Biochemist: Which surface of the target does this minibinder cover?

Structural biologist: A mostly helical face of the RNA polymerase sigma factor Sigma-24, where hydrophobic side chains lie among arginines, plus a neighbouring loop. All the structures and binding outcomes here come from computation, not measurement.

Biochemist: The target sequence is MPTPVVAIDIRRDLVGLLPKLRRFAVTLTGDLTEADELVQSVCQRGIAKFHLWNNDGRLESWLYTMARHQWVDEARRHRLRSVTKGSALEQGELAAPDTHVNPVEASEAHRMVTSLPEGLASVFLLVDIEGHSYKQTADILGIPLSTVASRLSSARLHLAAQGHSRSPRRF

The starting binder is MEELKWVPQDKSSAFVMDAEENIEAVRVLARTDEVALYRDKNGNIQLGEIISEDEDGTLGLMAIPQ

Co-folded model of the target and the binder:
């Protein structure tokens, strides 16, 4: 059984998970900058609170759950602030972001999020890409098991339809 | 002798943990298989050990003290 020992290399284990945590964070935030900020904050919080971790060997799930909790709190605050400051949302969609100077900046997770309706990418990532069970996914995301199943079904349908619409005629 | 290879801008994302356990999102300038050069928040070039890497090239780094 792990004990609170100074020699436990939580820092190295946590750094080892950062790319996966970023990929998950993108499915929550939909924005690369917000995802990076979320990862940074979650990791700092994880280090500060690792003594509360119950040593079940699921550091990844613990961090993902923390990310979801923190994002829900931040999203509620950001929505209020975005509505007031970004009230220009209704007209702030100005200048096209498709500047030609960018070669390829979007991560695969970011592309998946922008291609799927809200809430589907995180379920697809956890289950189909990372192999988490429906129950693990439900626990991480704080949603019912039936919602995991229905969102996953919808995500798969959207991706399949997307593949059909892009086949040979695109070019 | 390992040589540093410049990292393309679109695959330069990384997170680094420094000696004080702070986590920072950084941009990687160059790397080998085991270490990366990155620019910290103060603009200084630092060296980090590569702990992890995903398919998009995002790195997890541990700062190497200087």
């Amino acid at each position: 059984m792990p004990t609170p020992v100074v020699a436990i290399d939580i820092r190295r284990d946590l750094v080892g998970l950062l790319p996966k945590l970023r990929r998950f964070a993108v499915t929550l935030t939909g924005d690369l900058t917000e995802a990076d900020e979320l990862v940074q904050s979650v990791c700092q919080r994880g280090i500060a609170k690792f003594h509360l971790w119950n040593n079940d060997g699921r550091l990844e799930s613990w961090l993902y759950t923390m990310a979801r909790h923190q994002w829900v709190d931040e999203a509620r605050r950001h929505r209020l602030r975005s509505v007031t400051k970004g009230s220009a949302l209704e007209q702030g969609e100005l200048a096209a972001p498709d500047t030609h100077v960018n070669p390829v900046e979007a991560s695969e997770a970011h592309r998946m999020v922008t291609s799927l309706p809200e809430g589907l990418a995180s379920v697809f990532l956890l289950v189909d890409i990372e192999g988490h069970s429906y129950k693990q996914t439900a626990d991480i995301l704080g949603i019912p098991l039936s919602t995991v199943a229905s969102r996953l079904s919808s995500a798969r349908l959207h991706l399949a339809a997307q593949g059909h619409s892009r086949s040979p005629r695109r070019f | 002798m390992e040589e540093l290879k410049w990292v393309p801008q679109d695959k330069s994302s990384a997170f680094v943990m420094d000696a004080e356990e702070n986590i920072e999102a950084v941009r990687v300038l160059a790397r080998t298989d085991e270490v990366a050069l990155y620019r910290d928040k103060n603009g200084n070039i630092q060296l980090g050990e590569i702990i992890s890497e995903d398919e998009d090239g995002t790195l997890g780094l541990m700062a190497i003290p200087q």

Does the mutant with F15E, E53D and D54E hold the target more strongly?

Structural biologist: No, predicted binding is far weaker, with no reliable placement. Binder F15 normally rests against target L18, R22, D36 and V39, while binder E53 and D54 lie by target P19. Glutamate at 15 would put a charge beside hydrophobic groups and an aspartate, a plausible cause, though the substitutions aren't separated.

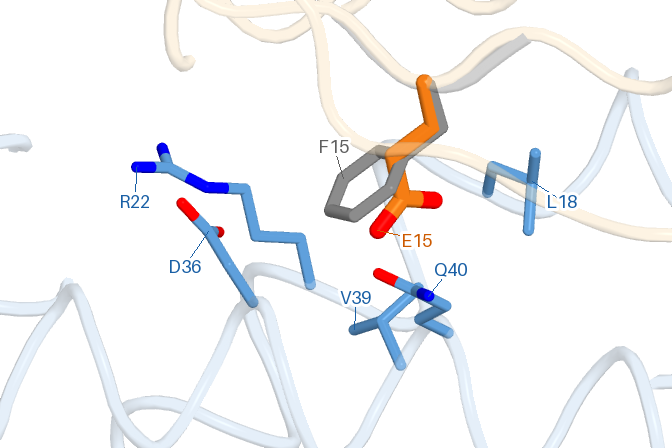
Binder F15E overlaid on the earlier pose near target L18, R22, D36 and V39, with the old side chain gray, the new orange and the target blue. Each close-up shows one of several predicted models, with close polar atoms joined by dashes; the text counts only contacts that most of the models share.

Biochemist: Are F15Y and M17I tolerated without loss of affinity?

Structural biologist: No, predicted affinity falls sharply and the pose becomes uncertain. Binder M17 lies against target R11, V15 and I47. Branched isoleucine may fit there poorly, or tyrosine's hydroxyl may crowd the site around binder 15.

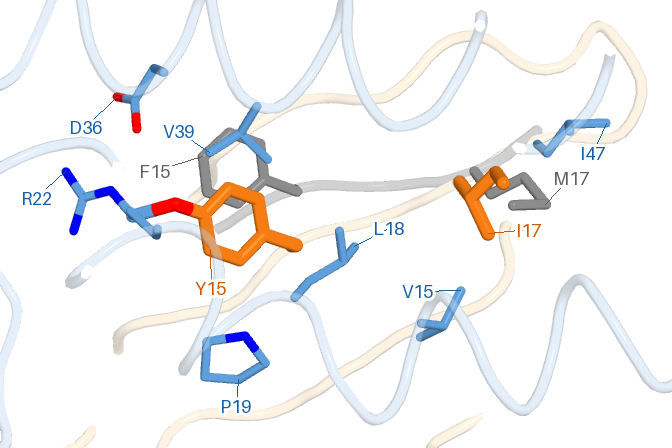
Binder F15Y and M17I with target V15, L18, R22, V39 and I47.

Biochemist: Is the binder improved by E49M with L61R?

Structural biologist: It appears not; modelled binding is much worse, without a dependable pose. Methionine cannot keep binder E49's salt bridge to target R12. Binder L61 only grazes target V15, but arginine there adds positive charge near an arginine-rich helix. Either could hurt.

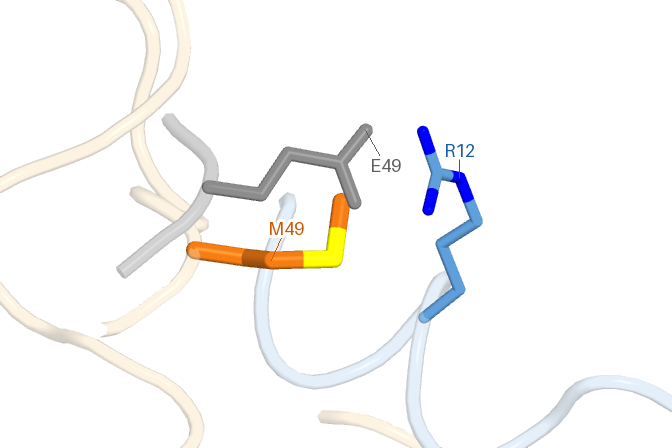
Binder E49M overlaid on the earlier pose beside target R12.

Biochemist: Any binding benefit from I23Q?

Structural biologist: None. It's a major predicted liability, leaving no credible complex. Binder I23 nestles against target Q40, C43 and Q44, and its backbone hydrogen-bonds to Q44. Glutamine could keep that bond, so I suspect the trouble is a polar amide replacing a hydrophobic side chain.

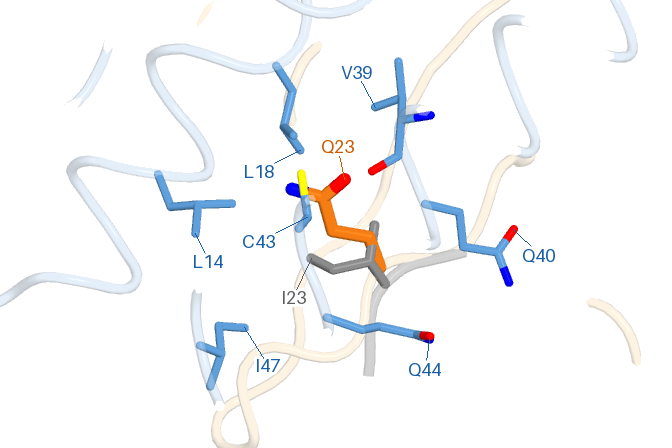
Binder I23Q overlaid on the earlier pose among target L18, Q40, C43 and Q44.

Biochemist: Predict the effect of S13A, E24K and L47K on complex formation.

Structural biologist: It is predicted to be strongly favoured, and this mutant becomes the current lead. Binder 13 still only skims target R22, binder 24 skims Q40, and binder 47 makes no lasting contact. Elsewhere, binder N22 gains a hydrogen bond to target Q44 and binder A25 meets D36, while binder D56 loses its packing against S107. The benefit may be indirect, and no single substitution can claim it.

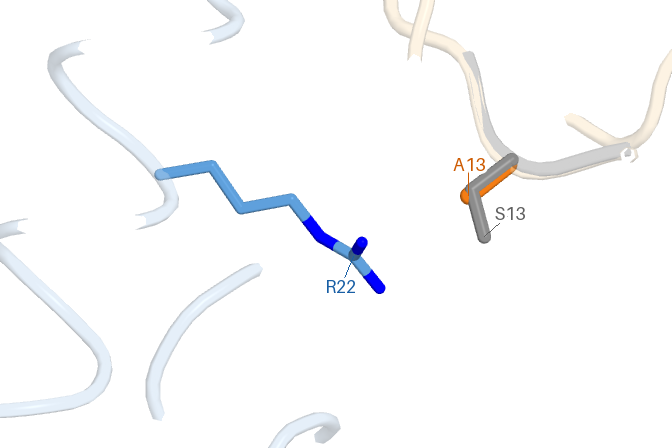
Binder S13A beside target R22, with the old binder overlaid on the new pose.

Biochemist: Tell me whether E53Q affects binding.

Structural biologist: It doesn't appear to in the prediction, so the lead stands. Either side chain just brushes target P19, suggesting this charge matters little. Binder A25 loses contact with target D36 at no evident cost.

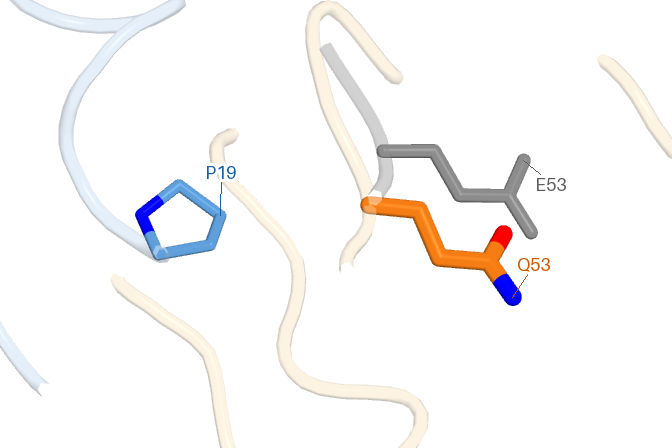
Binder E53Q next to target P19.

Biochemist: Does A13K strengthen the binder's hold?

Structural biologist: No, predicted binding gets weaker. Alanine hardly reaches target R22, whereas lysine lies against it. That adds contact but brings like charges together, and repulsion probably outweighs the packing.

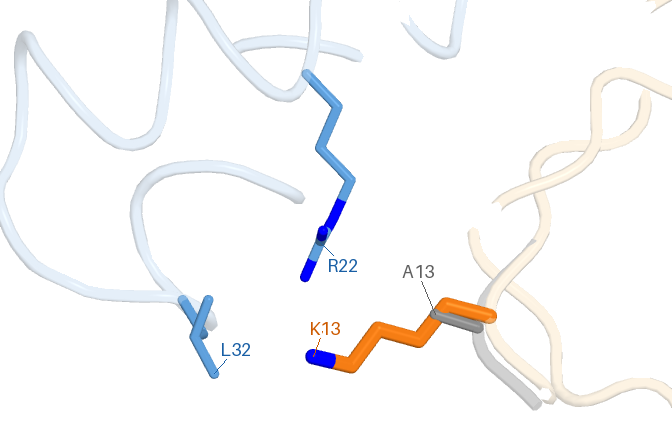
Binder A13K with target R22 and L32.

Biochemist: Are V28Q, R39Q and S52F tolerated?

Structural biologist: No, much of the predicted affinity is lost, along with any trustworthy pose. Binder V28 and R39 have no persistent target contacts. Binder S52, however, sits against target G16 and P19 and hydrogen-bonds to the V15 backbone. A phenyl ring in that tight space is my main suspect.

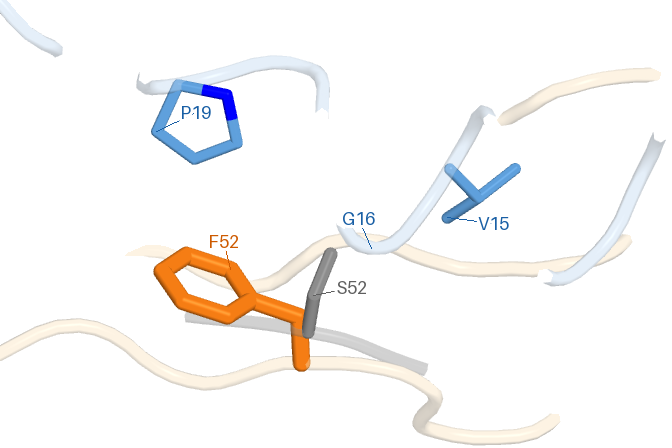
Binder S52F by target V15, G16 and P19.

Biochemist: Is the current lead improved by F15M and D56H?

Structural biologist: It appears not; predicted binding is about the same. Methionine covers the same target residues as phenylalanine, so an aromatic ring seems dispensable. Histidine gives up binder D56's hydrogen bond to target S107 and grazes R23. The pose also shifts, bringing binder M62 against target R11 and binder A25 off D36, so gains and losses may cancel.

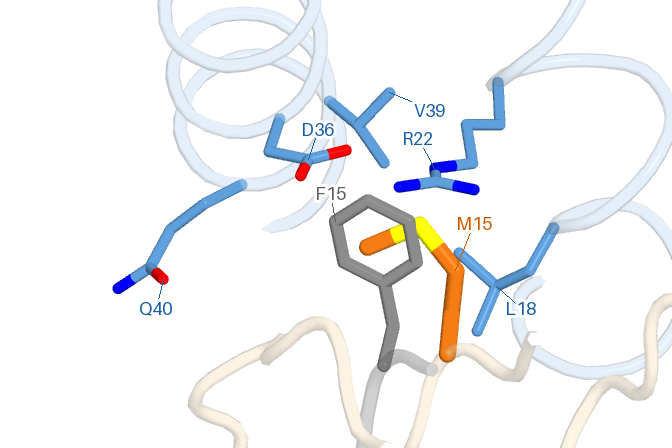
Binder F15M among target L18, R22, D36 and V39.

Biochemist: Any benefit from S52L?

Structural biologist: None; the predicted penalty is large. Leucine still touches target G16 and P19 but loses the hydrogen bond to the V15 backbone. Glycine lets a partner come very close to the helix, so extra bulk may hold the binder away.

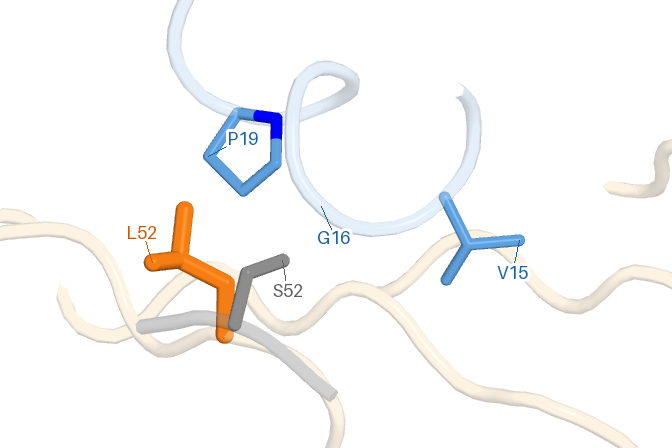
Binder S52L facing target V15, G16 and P19.

Biochemist: What do you predict for complex formation with L4F and S52A?

Structural biologist: It is predicted to be favoured, and both enter the current lead. Binder 4 has no regular target contact before or after, and binder A25 slips off target D36. Alanine stays against target G16 and P19 without serine's hydrogen bond. That suggests leucine's problem was size, although L4F may contribute to this gain.

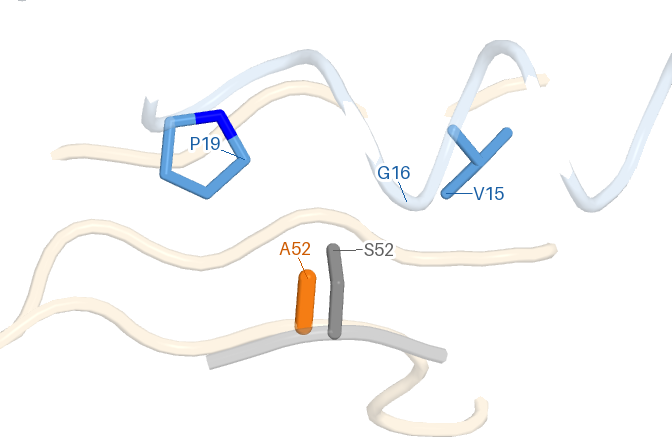
Binder S52A with target V15, G16 and P19.

Biochemist: Tell me whether A13S, A25R and L61F affect binding.

Structural biologist: They seem to: modelled binding weakens. Binder A25 lay against target Q40, with a backbone hydrogen bond to it. Arginine trades that for a salt bridge with target D36. Binder 13 and 61 remain marginal contacts, binder M62 reaches target R12, and binder E55 loses its salt bridge to R23. The new ion pair apparently doesn't repay the losses.

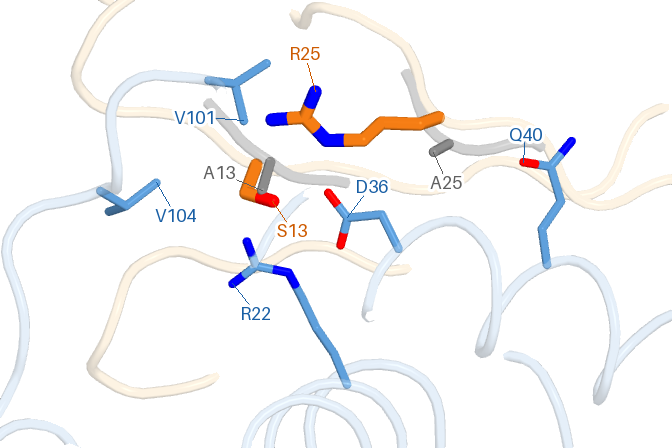
Binder A25R and A13S near target R22, D36 and Q40.

Biochemist: Do E49D, D54N and D56N strengthen the hold?

Structural biologist: No, computed binding is far weaker, with no convincing placement. Shortening binder E49 may put target R12 out of reach. Binder D54 touches target P19, and binder D56 hydrogen-bonds to S107 and touches H110. The asparagines also remove negative charge, so these conservative-looking substitutions could add up.

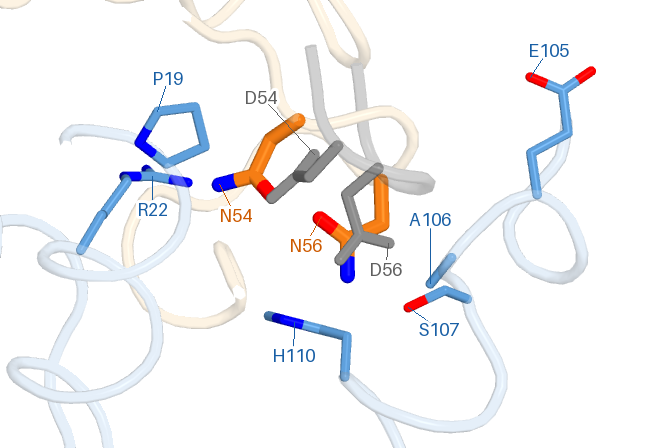
Binder D56N and D54N overlaid on the earlier pose near target P19, S107 and H110.

Biochemist: Are N42D and A52S tolerated?

Structural biologist: No, predicted affinity drops. Binder 42 makes no sustained target contact either way. Serine keeps the contacts with target G16 and P19 and hydrogen-bonds to the backbone of V15 and G16, but perhaps that doesn't repay stripping water from its hydroxyl. This again points to alanine, though N42D could be responsible.

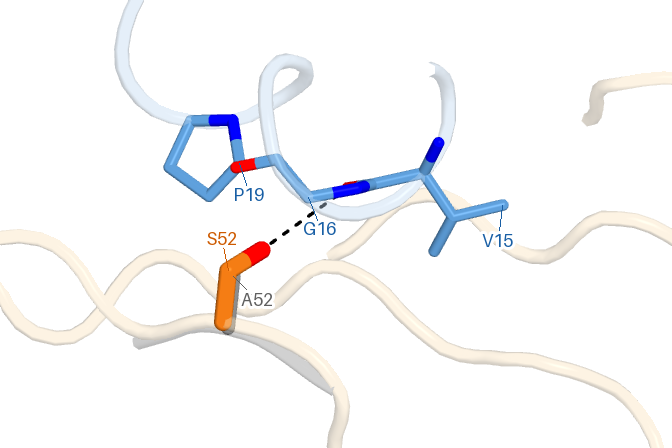
Binder A52S against target V15, G16 and P19.

Biochemist: Is the binder improved by M17E and L61F?

Structural biologist: It appears not; predicted binding worsens greatly and no pose is reliable. Binder M17 covers target R11 and V15. Glutamate might pair with the arginine but would press a charge against the valine. Binder L61 is peripheral to V15, yet both mutants carrying L61F fare worse, so it may share the blame.

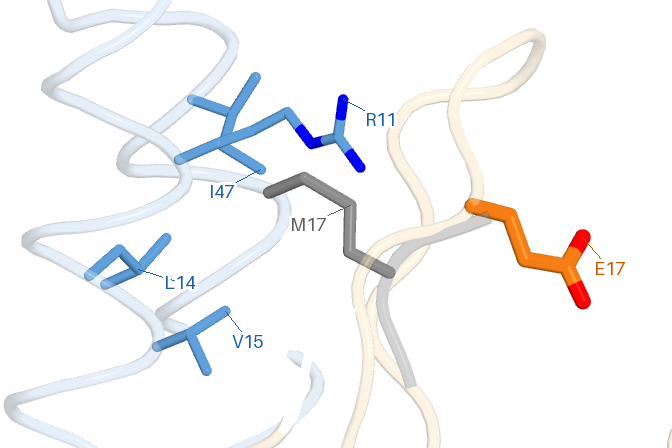
Binder M17E among target R11, L14, V15 and I47.

Biochemist: Any benefit from I23M with A52P?

Structural biologist: None; they are a severe predicted liability, and the placement is uncertain. Binder I23 now contacts target L18 and C43, where flexible methionine may fit less snugly. Proline at binder 52 removes a backbone NH and could distort the strand facing target G16 and P19.

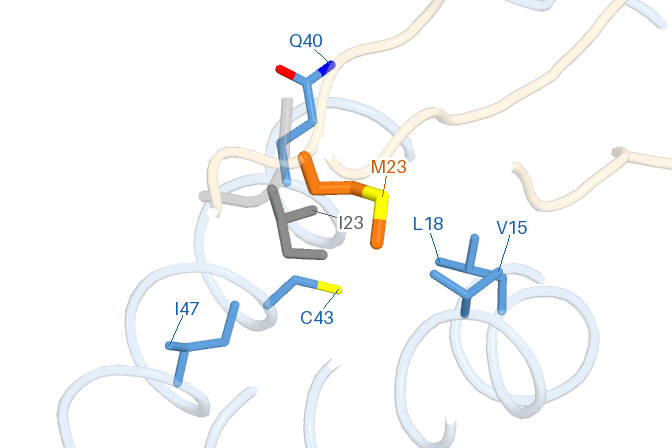
Binder I23M near target L18, Q40, C43 and I47.

Biochemist: Predict the effect of V28A on complex formation.

Structural biologist: It is predicted to be favoured, making this the current lead. Neither side chain keeps a target contact. However, binder D10 gains contact with target E105 and a backbone-to-backbone hydrogen bond with A106, and binder R27 forms a salt bridge with E105, while binder D56 loses its hydrogen bonds to S107. The smaller residue may let the binder's loop settle differently.

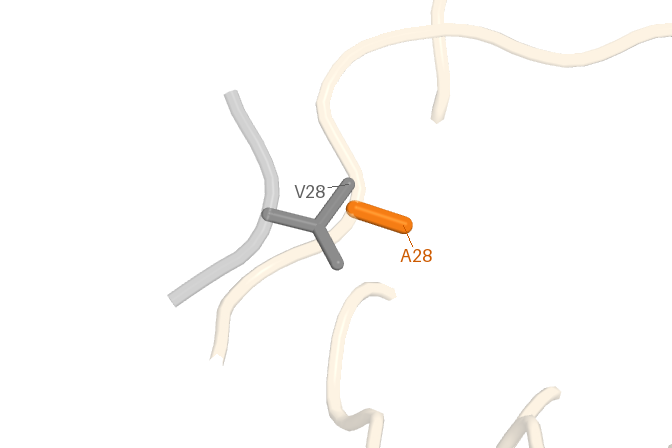
Binder V28A, with no target residue close enough to be drawn.

Biochemist: Which design is best overall?

Structural biologist: That one, carrying L4F, S13A, E24K, V28A, L47K and S52A. It is predicted to bind far better than the start, with a confidently modelled interface.

Its sequence is MEEFKWVPQDKSAAFVMDAEENIKAVRALARTDEVALYRDKNGNIQKGEIIAEDEDGTLGLMAIPQ

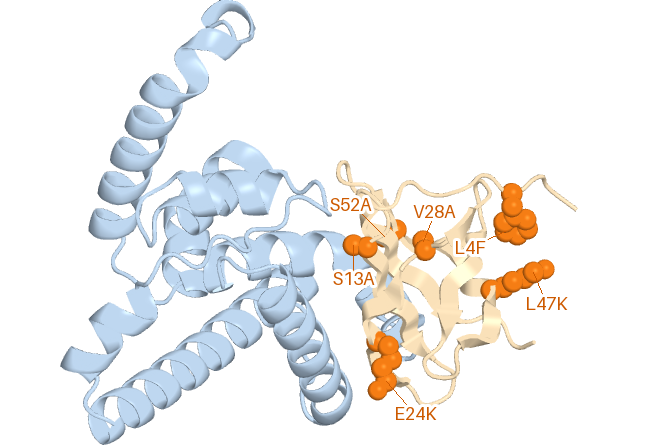
The final complex, with the target pale blue, the binder pale orange and side chains that differ from the start as orange spheres.

Biochemist: So what does this target want from a binder?

Structural biologist: The predictions favour hydrophobic strand residues against its helices: phenylalanine or perhaps methionine at binder 15 by target L18 and V39, isoleucine at 23 by L18 and C43, and M17, I51 and M62 around target V15. Binder 52 should be small, probably alanine, facing target G16 and P19. At the edges, the best model pairs binder E21 and E49 with target R11 and R12, while binder D10 and R27 engage the target's E105 and A106.

They argue against bulk at binder 52, glutamine at 23 and lysine at 13, beside target R22. Less certainly, avoid charge at binder 15 or 17 and losing the glutamate at 49. Positions away from the interface deserve attention too, since V28A improves predicted binding without itself contacting the target.